The starting design was an antibody Fv set against nicotinate ribosyltransferase, or possibly one domain of it, with both VH and VL on the target. Numbering runs sequentially along each chain.

Target: MSDQVFIGHDYFNAWYVDGALKESAKPDYLNIETLMTVFPDADVYWMDDDMYDELLNGDDYPVDLRDVPLDRMRKIQ

Starting design: VH: QVQLQQSGAELMKPGASVKISCKATGYIYDDEVFAWVKQRPGHGLEWIGEINPDDGETNYNEKFKGKATFTADTSSNTAYMQLSSLTSEDSAVYYCARGPRTIYKLKYWGQGTTLTVSS VL: DIQMTQTTSSLSASLGDRVTISCRASQDVSIYLNWYQQKPDGTVKLLIYYSMLLKSGVPSRFSGSGSGTDYSLTISNLEQEDIATYFCQQGRSSPHTFGGGTKLEIK

Backbone model:
């Protein structure tokens, strides 16, 4: 069974499986509420605007989950 | 920092039309809307509707169809709301606000525009 | 349409108090619940979204909770600047209706 971690933001979400980026997309194509329903035991984190701007600044999500500063984010599941 | 600046107060006669503007400055994200909100004394806040400035797509509260018309100028990041056939019921403060289209919340608000319709 | 009800229209409390403002939806809004603060001068700000997440810059004495149809906003250690009217809003479906507001006053 794979470990699932989801990162949500207003405009660009990410899905990590076993610490690796599986998918990143706009909420229409990667919907956090749907993922929470399908994976009720997954960890879900929310990225505020300041962190989104600082971390991504027009770039994609990191390929490795260890480069996402989860300890600075709000966990919502 | 995003800021929304609305046009000034309006004093209008019944039957006239008015156009209220809302200019956004600062960093602007994709997939946002301009929303319009009405506040009459004693009636709280009413959602009028929204416009996506990128493609001009609108979504109106049924209560305001025929009353309110939204337009936007993407080059100036300015949204407009026109109110037609004014009555005293249109006297209110009107706010514009901006936020994500998909995960709905109104992250930024204008200062409000007071409309007084008097006979 | 989803109806949003704030049964308490006004509330008086003392500085330093903990106050809780309630909001009830007529149908499940699945944590798509926002809280706004309107100051006496008319300035409106988003405080909380997703029922419990603080907008950047909002003091940590504000918190939100709830799920389904029942939601609340809590202000701990009440300060003079917290004099305002607080509105909930559902973000689940159009029209994105607001609650009637709860006016907070300091005794």
């Amino acid at each position: 069974m794979s470990d699932q971690v989801f990162i949500g933001h207003d405009y660009f979400n990410a899905w990590y499986v076993d610490g690796a980026l599986k998918e990143s997309a706009k909420p229409d194509y990667l919907n956090i509420e749907t993922l929470m329903t399908v994976f009720p035991d997954a960890d879900v984190y929310w990225m505020d605007d300041d962190m989104y701007d600082e971390l991504l600044n027009g770039d994609d999500y990191p390929v490795d989950l260890r480069d996402v500063p989860l300890d600075r984010m709000r966990k919502i599941q | 920092q995003v800021q929304l600046q609305q046009s000034g107060a309006e004093l209008m006669k019944p039957g006239a039309s008015v156009k209220i503007s809302c200019k956004a400055t600062g960093y602007i994200y994709d997939d946002e809307v301009f929303a319009w909100v009405k506040q009459r004394p004693g009636h709280g806040l009413e959602w009028i509707g929204e416009i996506n400035p990128d493609d001009g797509e609108t979504n109106y509260n049924e209560k305001f169809k025929g009353k309110a018309t939204f337009t936007a100028d993407t080059s100036s990041n300015t949204a407009y709301m026109q109110l037609s056939s004014l009555t005293s019921e249109d006297s209110a403060v009107y706010y514009c606000a901006r936020g994500p289209r998909t995960i709905y919340k109104l992250k930024y608000w204008g200062q409000g525009t007071t409309l007084t319709v008097s006979s | 349409d989803i109806q949003m009800t704030q049964t308490t229209s006004s509330l008086s409390a003392s500085l330093g108090d903990r106050v809780t403002i309630s909001c009830r939806a007529s149908q499940d809004v699945s944590i798509y619940l926002n809280w706004y603060q309107q100051k006496p001068d008319g300035t409106v700000k988003l405080l909380i979204y997703y029922s419990m997440l603080l907008k950047s810059g909002v003091p940590s004495r504000f918190s939100g909770s709830g799920s389904g149809t029942d939601y609340s906003l809590t202000i701990s250690n009440l300060e003079q600047e917290d004099i305002a009217t607080y509105f909930c809003q559902q973000g689940r479906s159009s029209p994105h209706t607001f609650g009637g507001g709860t006016k907070l006053e300091i005794k």

VH faced a largely acidic surface. In CDR-H3, R101 formed a salt bridge with target D28, K105 with D10, and K107 with D10 and D49, while P100, T102 and I103 lay against the loops carrying target D10, Y11 and P27. CDR-H1 also leaned on target Y11. VL covered the strand residues W46, R74 and I76, using Y49, Y50, M52 and L53. All structures here were computed, as was every verdict on binding, and nothing was measured.

The first variant combined VH Y29V with VL Y50R and L54V, and its predicted binding outlook was negative. VH Y29 had rested on target Y11 and Y52 and hydrogen-bonded to D53, VL Y50 had lain against W46, and VL L54 only grazed R74. The variant could not be placed reliably, so the loss of two aromatic rings is only a possible explanation.

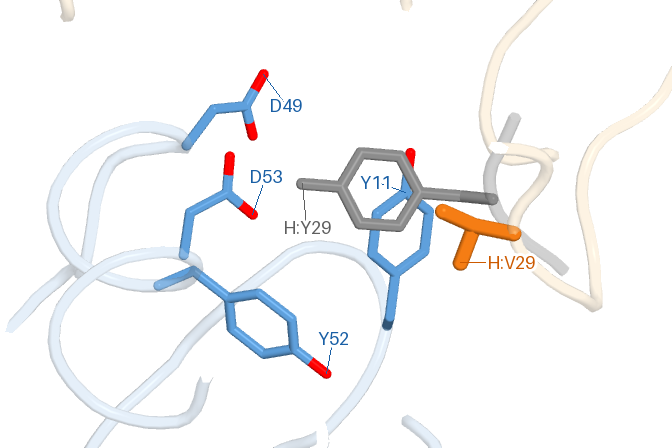
VH Y29V near target Y11, D49, Y52 and D53, with the old side chain gray, the new one orange and target residues blue. Here and below, any dashes link polar atoms that lie close in one sampled model; only those that persist from model to model count as bonds in the text.

With VL Y50Q, L53N and S56H in place, the target was predicted to be engaged worse than by the baseline, still the starting design. Y50 and L53 had covered target W46, L53 also reached R74 and I76, and S56 hydrogen-bonded to D50. No trustworthy pose emerged, but polar amides would plausibly make a poor cover for tryptophan and isoleucine.

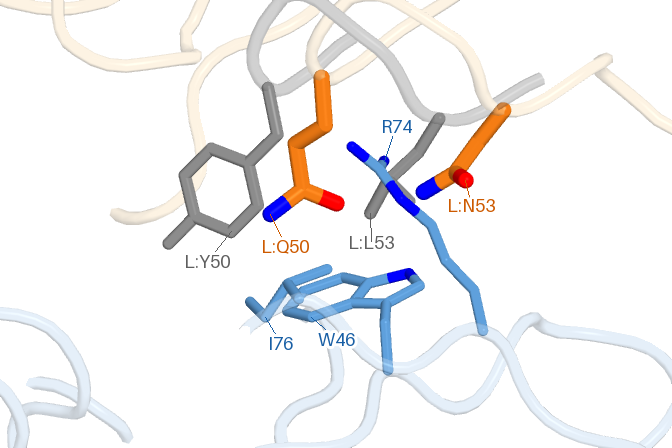
VL L53N and Y50Q beside target W46, R74 and I76.

In silico, VH I103L with K107N lowered affinity. I103 had sat against target D10 and P27, while K107 bridged D10 and D49 and hydrogen-bonded to Y11. The new contacts were uncertain. I suspect the lost charge, since asparagine is neutral and shorter than lysine, though the edits were not separated.

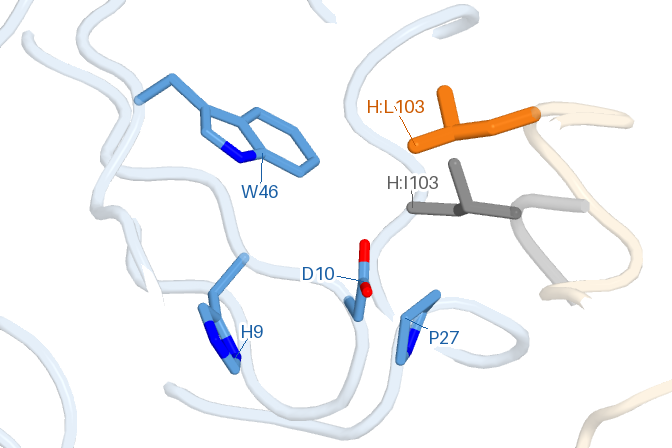
VH I103L among target H9, D10, P27 and W46.

For VH G99M with P100M, the computed outlook was unfavorable. G99 had only brushed target Y11, and P100 fitted against D10 and Y11. Glycine and proline both shape a loop's backbone, so two methionines may have distorted CDR-H3, although there was no dependable pose to check.

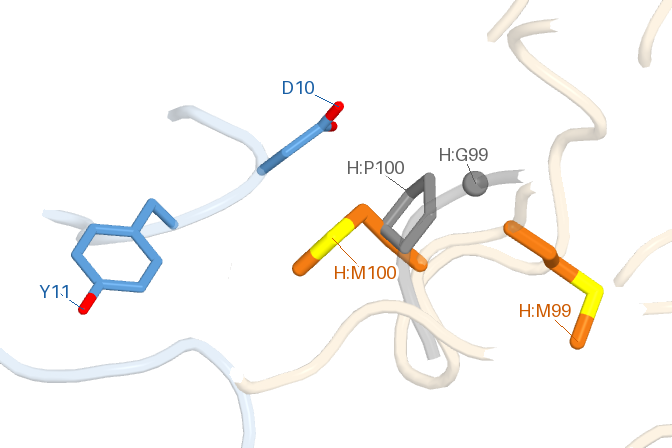
VH P100M and G99M next to target D10 and Y11.

Carrying VL Y32S, Y49M and L53N, the Fv was modelled as engaging the target less well than the baseline. Y32 had both packed against and hydrogen-bonded to target E33, and framework Y49 did the same with W46. Serine lacks tyrosine's reach, methionine lacks its hydroxyl, and L53N again made a hydrophobic contact polar. With the placement unresolved, any of these could have contributed.

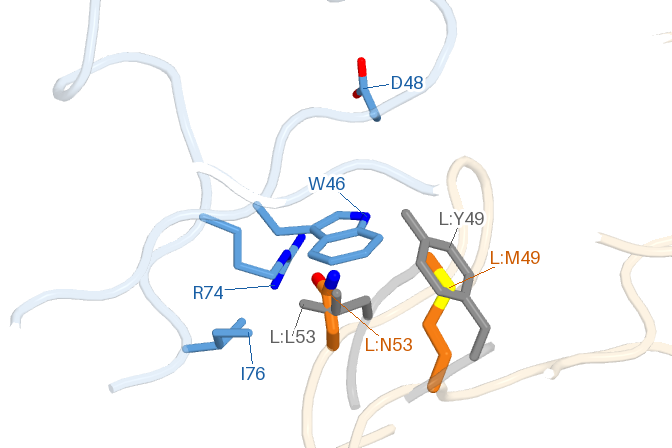
VL L53N and Y49M with target W46, D48, R74 and I76.

VH R101K with K105H was expected to leave affinity about the same. K101 made no lasting contact where arginine had paired with target D28, and H105 replaced the salt bridge to D10 with a hydrogen bond. Neither salt bridge therefore seemed essential. The baseline stayed as it was.

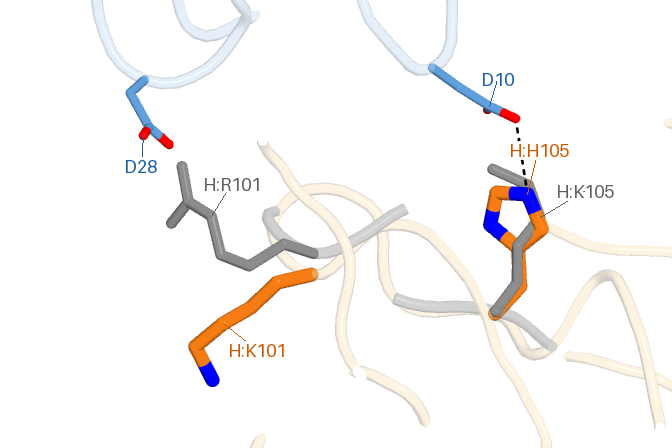
VH K105H and R101K with target D10 and D28.

The predicted outlook for VH D30Y and P100H with VL L53D was strongly negative. VH D30 had only skimmed target Y11, but P100 and VL L53 were both packed into the interface. No pose could be trusted. Losing the proline may have unsettled the loop, and an aspartate against target W46 and I76 would be costly to bury.

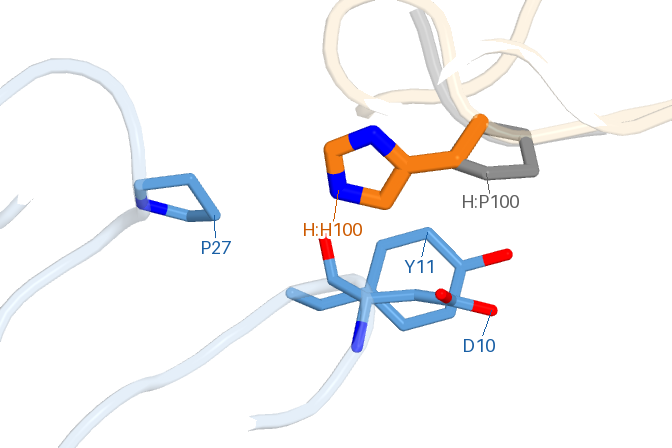
VH P100H near target D10, Y11 and P27, with the variant laid onto the earlier design's pose.

With VH I103T and VL Y50H, modelled engagement fell below the baseline's. Both edits put smaller, more polar side chains at packing positions, the first against target D10 and P27 and the second against W46. That may have weakened the fit, but the model settled on no clear arrangement.

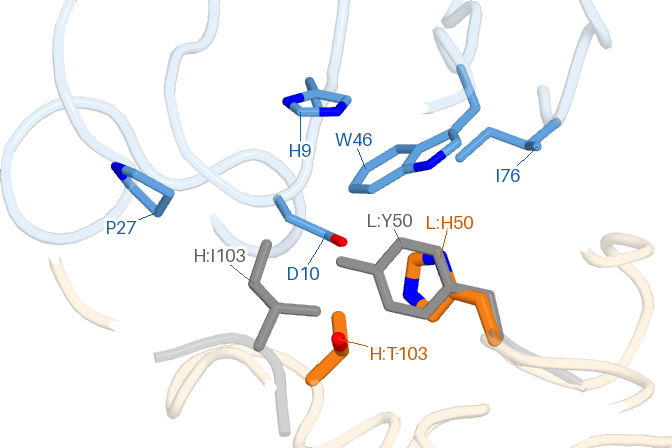
VH I103T and VL Y50H with target H9, D10, P27, W46 and I76, the variant laid onto the earlier design's pose.

In silico, VH Y29F, D31S and K105H raised affinity. F29 stayed on target Y11 but gave up Y52 and the hydrogen bond to D53. S31 merely brushed D28, where aspartate had paired with K26, and H105 again hydrogen-bonded to D10.

The pose shifted too. VH I103 left target P27 for I32, VH P100 lost Y11, and VL Y50 came off W46, while VL M52 gained packing against R74 and VL S56 bonded to the backbone of D49. Removing a negative charge near target D28 may have helped, as may the reseating, but no edit can be credited alone. All three entered the baseline.

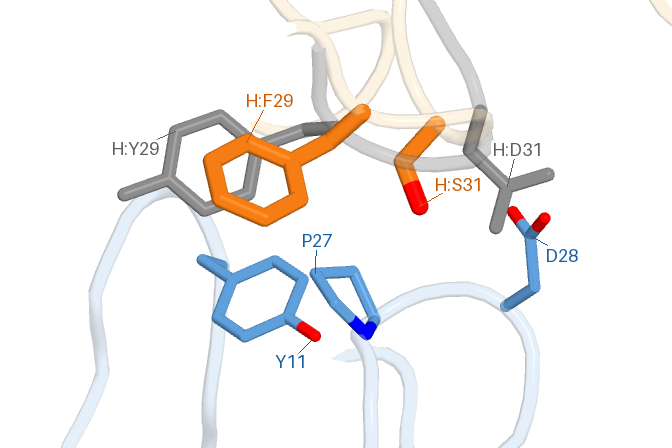
VH Y29F and D31S near target Y11, P27 and D28, with the old binder laid onto the new pose.

For VH F29S and T102Y with VL Y50L, the computed outlook was neutral. S29 still touched target Y11. Y102 kept P27, traded E33 for N31 and hydrogen-bonded to D28, while VL L50 lay on W46 instead of I76. Elsewhere, VH I103 lost I32 and VL S56 gained a bond to D50, among other small exchanges. Gains and losses may have cancelled, and neither VH 29 nor VL 50 appeared strictly to need a ring. The edits were not kept.

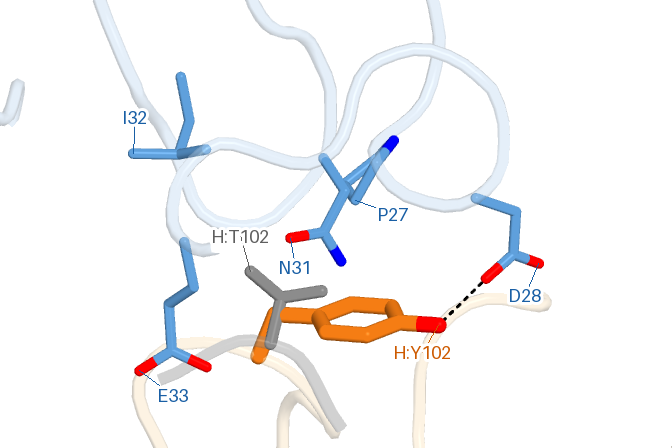
VH T102Y among target P27, D28, N31, I32 and E33.

With VH T102F and VL M52L and G91S, the target was predicted to be engaged far worse than by the baseline. F102 lay on target P27 and D28 rather than P27 and E33. L52 still touched R74 and I76 but lacked the backbone hydrogen bond to R74, and position 91 made no steady contact either way. The pose moved, restoring some VH packing but breaking the VH R101 bridge to D28 and the contacts of VH I103 with I32 and VL Y50 with I76. That rearrangement may have mattered more than any single side chain.

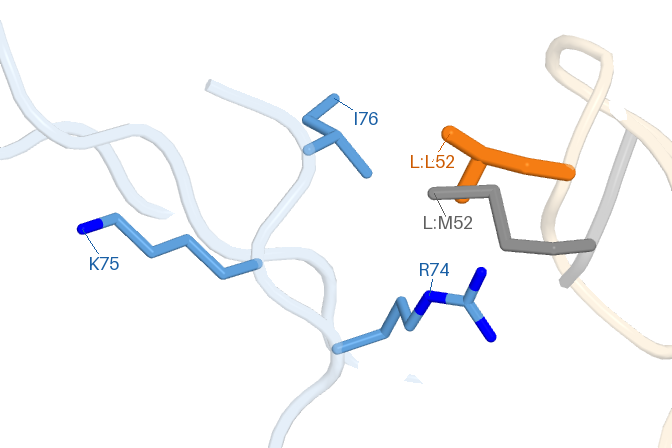
VL M52L beside target R74, K75 and I76.

VH R101K and T102F with VL M52L were computed to lower affinity sharply. The old residues had held target D28, P27 and E33 on the VH side and R74 and I76 on the VL side. Disturbing both regions at once may have been too much, but the variant had no reliable pose to confirm it.

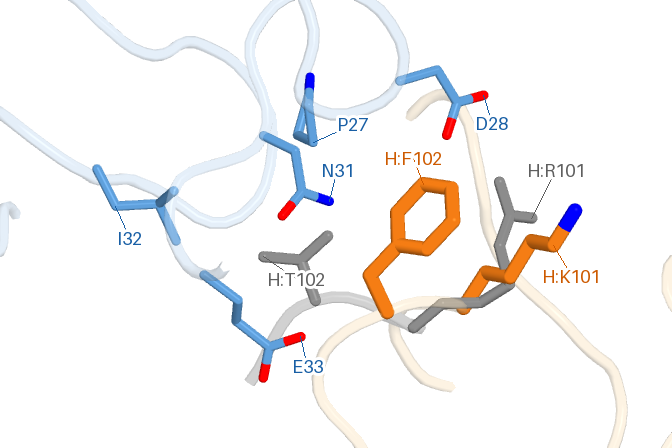
VH T102F and R101K with target P27, D28, N31, I32 and E33, the variant laid onto the earlier design's pose.

The predicted outlook for VH T102F with VL S94L was also strongly negative. T102 had fitted against target P27 and E33, whereas S94 had no regular partner, and the new contacts could not be established. Every variant with F102 on this baseline had fared badly, suggesting that the ring was hard to accommodate in these surroundings.

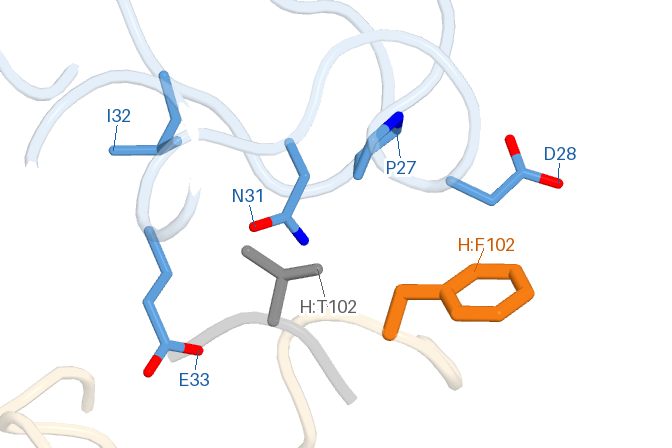
VH T102F near target P27, D28, N31, I32 and E33.

With VH R101K and VL I31N and M52V, modelled engagement was better than the baseline's. K101 lost arginine's bridge to target D28, and VL 31 had no steady contact before or after. The shorter V52 kept its packing on R74 but lost I76 and the backbone hydrogen bond. These losses do not explain the gain. All three edits were carried forward.

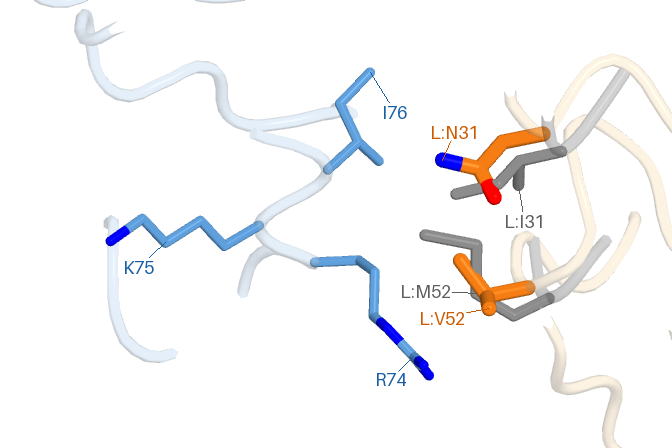
VL M52V and I31N with target R74, K75 and I76.

VH T102F with VL S94L, tried again on this new baseline, raised predicted affinity. T102 had by then been touching only target E33, and phenylalanine spread across P27, N31 and E33. L94 stayed without a steady partner, and the hydrogen bonds to E33 from VL Y32 and the VH I103 backbone were lost. The broader packing plausibly outweighed them. The same pair had done far worse before, so its effect evidently depended on the intervening edits, perhaps on the swap of neighboring R101 for lysine, though that had not sufficed alongside VL M52L. Both edits were kept.

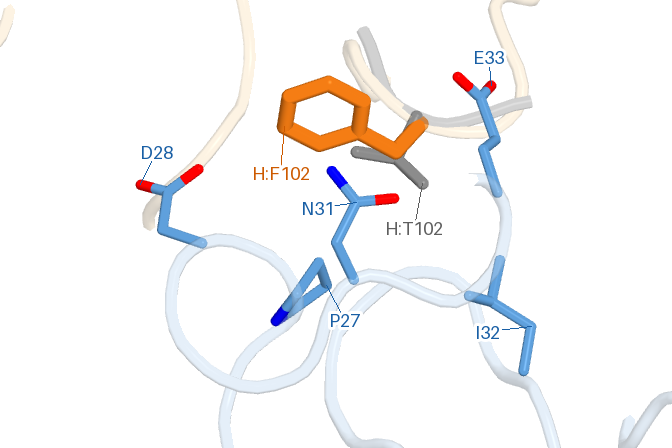
VH T102F with target P27, D28, N31, I32 and E33.

For VL V52L with G91S, the computed outlook was positive. V52 in this baseline had packed on target R74 and made a backbone hydrogen bond to it, and leucine retained only the bond. S91, like glycine, made no steady contact, so the contacts leave the improvement unexplained. Both edits, once part of a far poorer variant, joined the baseline.

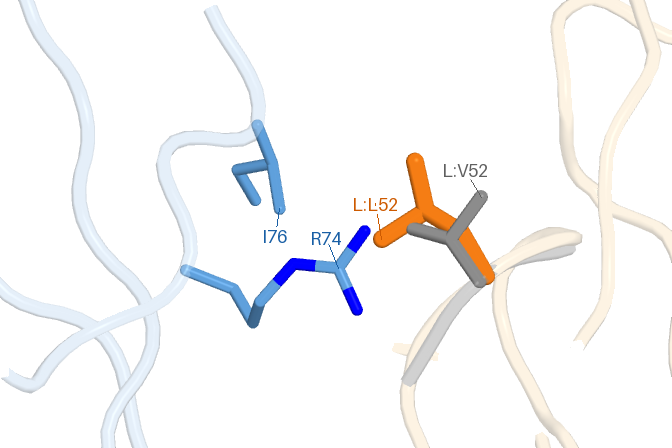
VL V52L next to target R74 and I76.

That design was the best of the run, with predicted binding far better than the start's and a confidently modelled interface. It carried VH Y29F, D31S, R101K, T102F and K105H, and VL I31N, M52L, G91S and S94L. In its model, VH K101 did pair with target D28, VH D30 bridged to K26, and VH I103 rested on W46.

Final design: VH: QVQLQQSGAELMKPGASVKISCKATGYIFDSEVFAWVKQRPGHGLEWIGEINPDDGETNYNEKFKGKATFTADTSSNTAYMQLSSLTSEDSAVYYCARGPKFIYHLKYWGQGTTLTVSS VL: DIQMTQTTSSLSASLGDRVTISCRASQDVSNYLNWYQQKPDGTVKLLIYYSLLLKSGVPSRFSGSGSGTDYSLTISNLEQEDIATYFCQQSRSLPHTFGGGTKLEIK

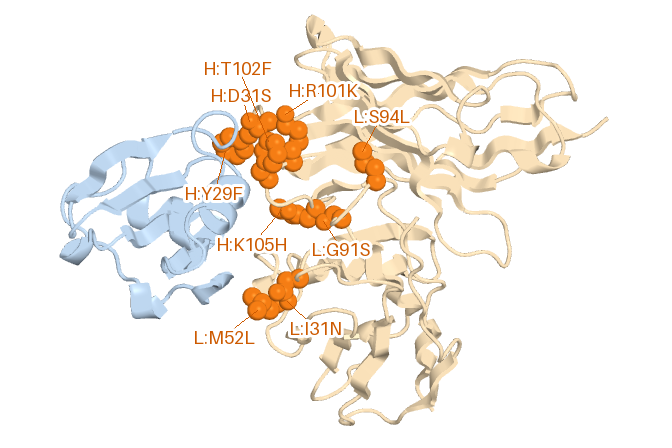
The whole final complex, with the target pale blue, the binder pale orange and side chains that differ from the start as orange spheres.

For this target, the predictions favor a binder that meets the acidic residues with positive charges and hydrogen-bond donors. That means lysine at VH 107 for target D10 and D49, histidine or lysine at VH 105 for D10, a basic residue at VH 101 near D28, and small neutral residues at VH 31 and VL 56. Around target Y11 they favor keeping VH E32 and P100, with phenylalanine at VH 29 apparently replaceable. Phenylalanine at VH 102 can cover P27, N31 and E33, but it was favored only after other positions had changed.

Over target W46, R74 and I76, they favor an aromatic and hydrophobic cover from VL Y49, Y50 and L53 and VH I103, with VL 52 bonding to R74 through its backbone. They argue against polar or charged replacements at VL 50 and 53, and against giving up VH P100 or K107. Each of those warnings rests on combined edits, and a combination disfavored on one baseline may be favored on another.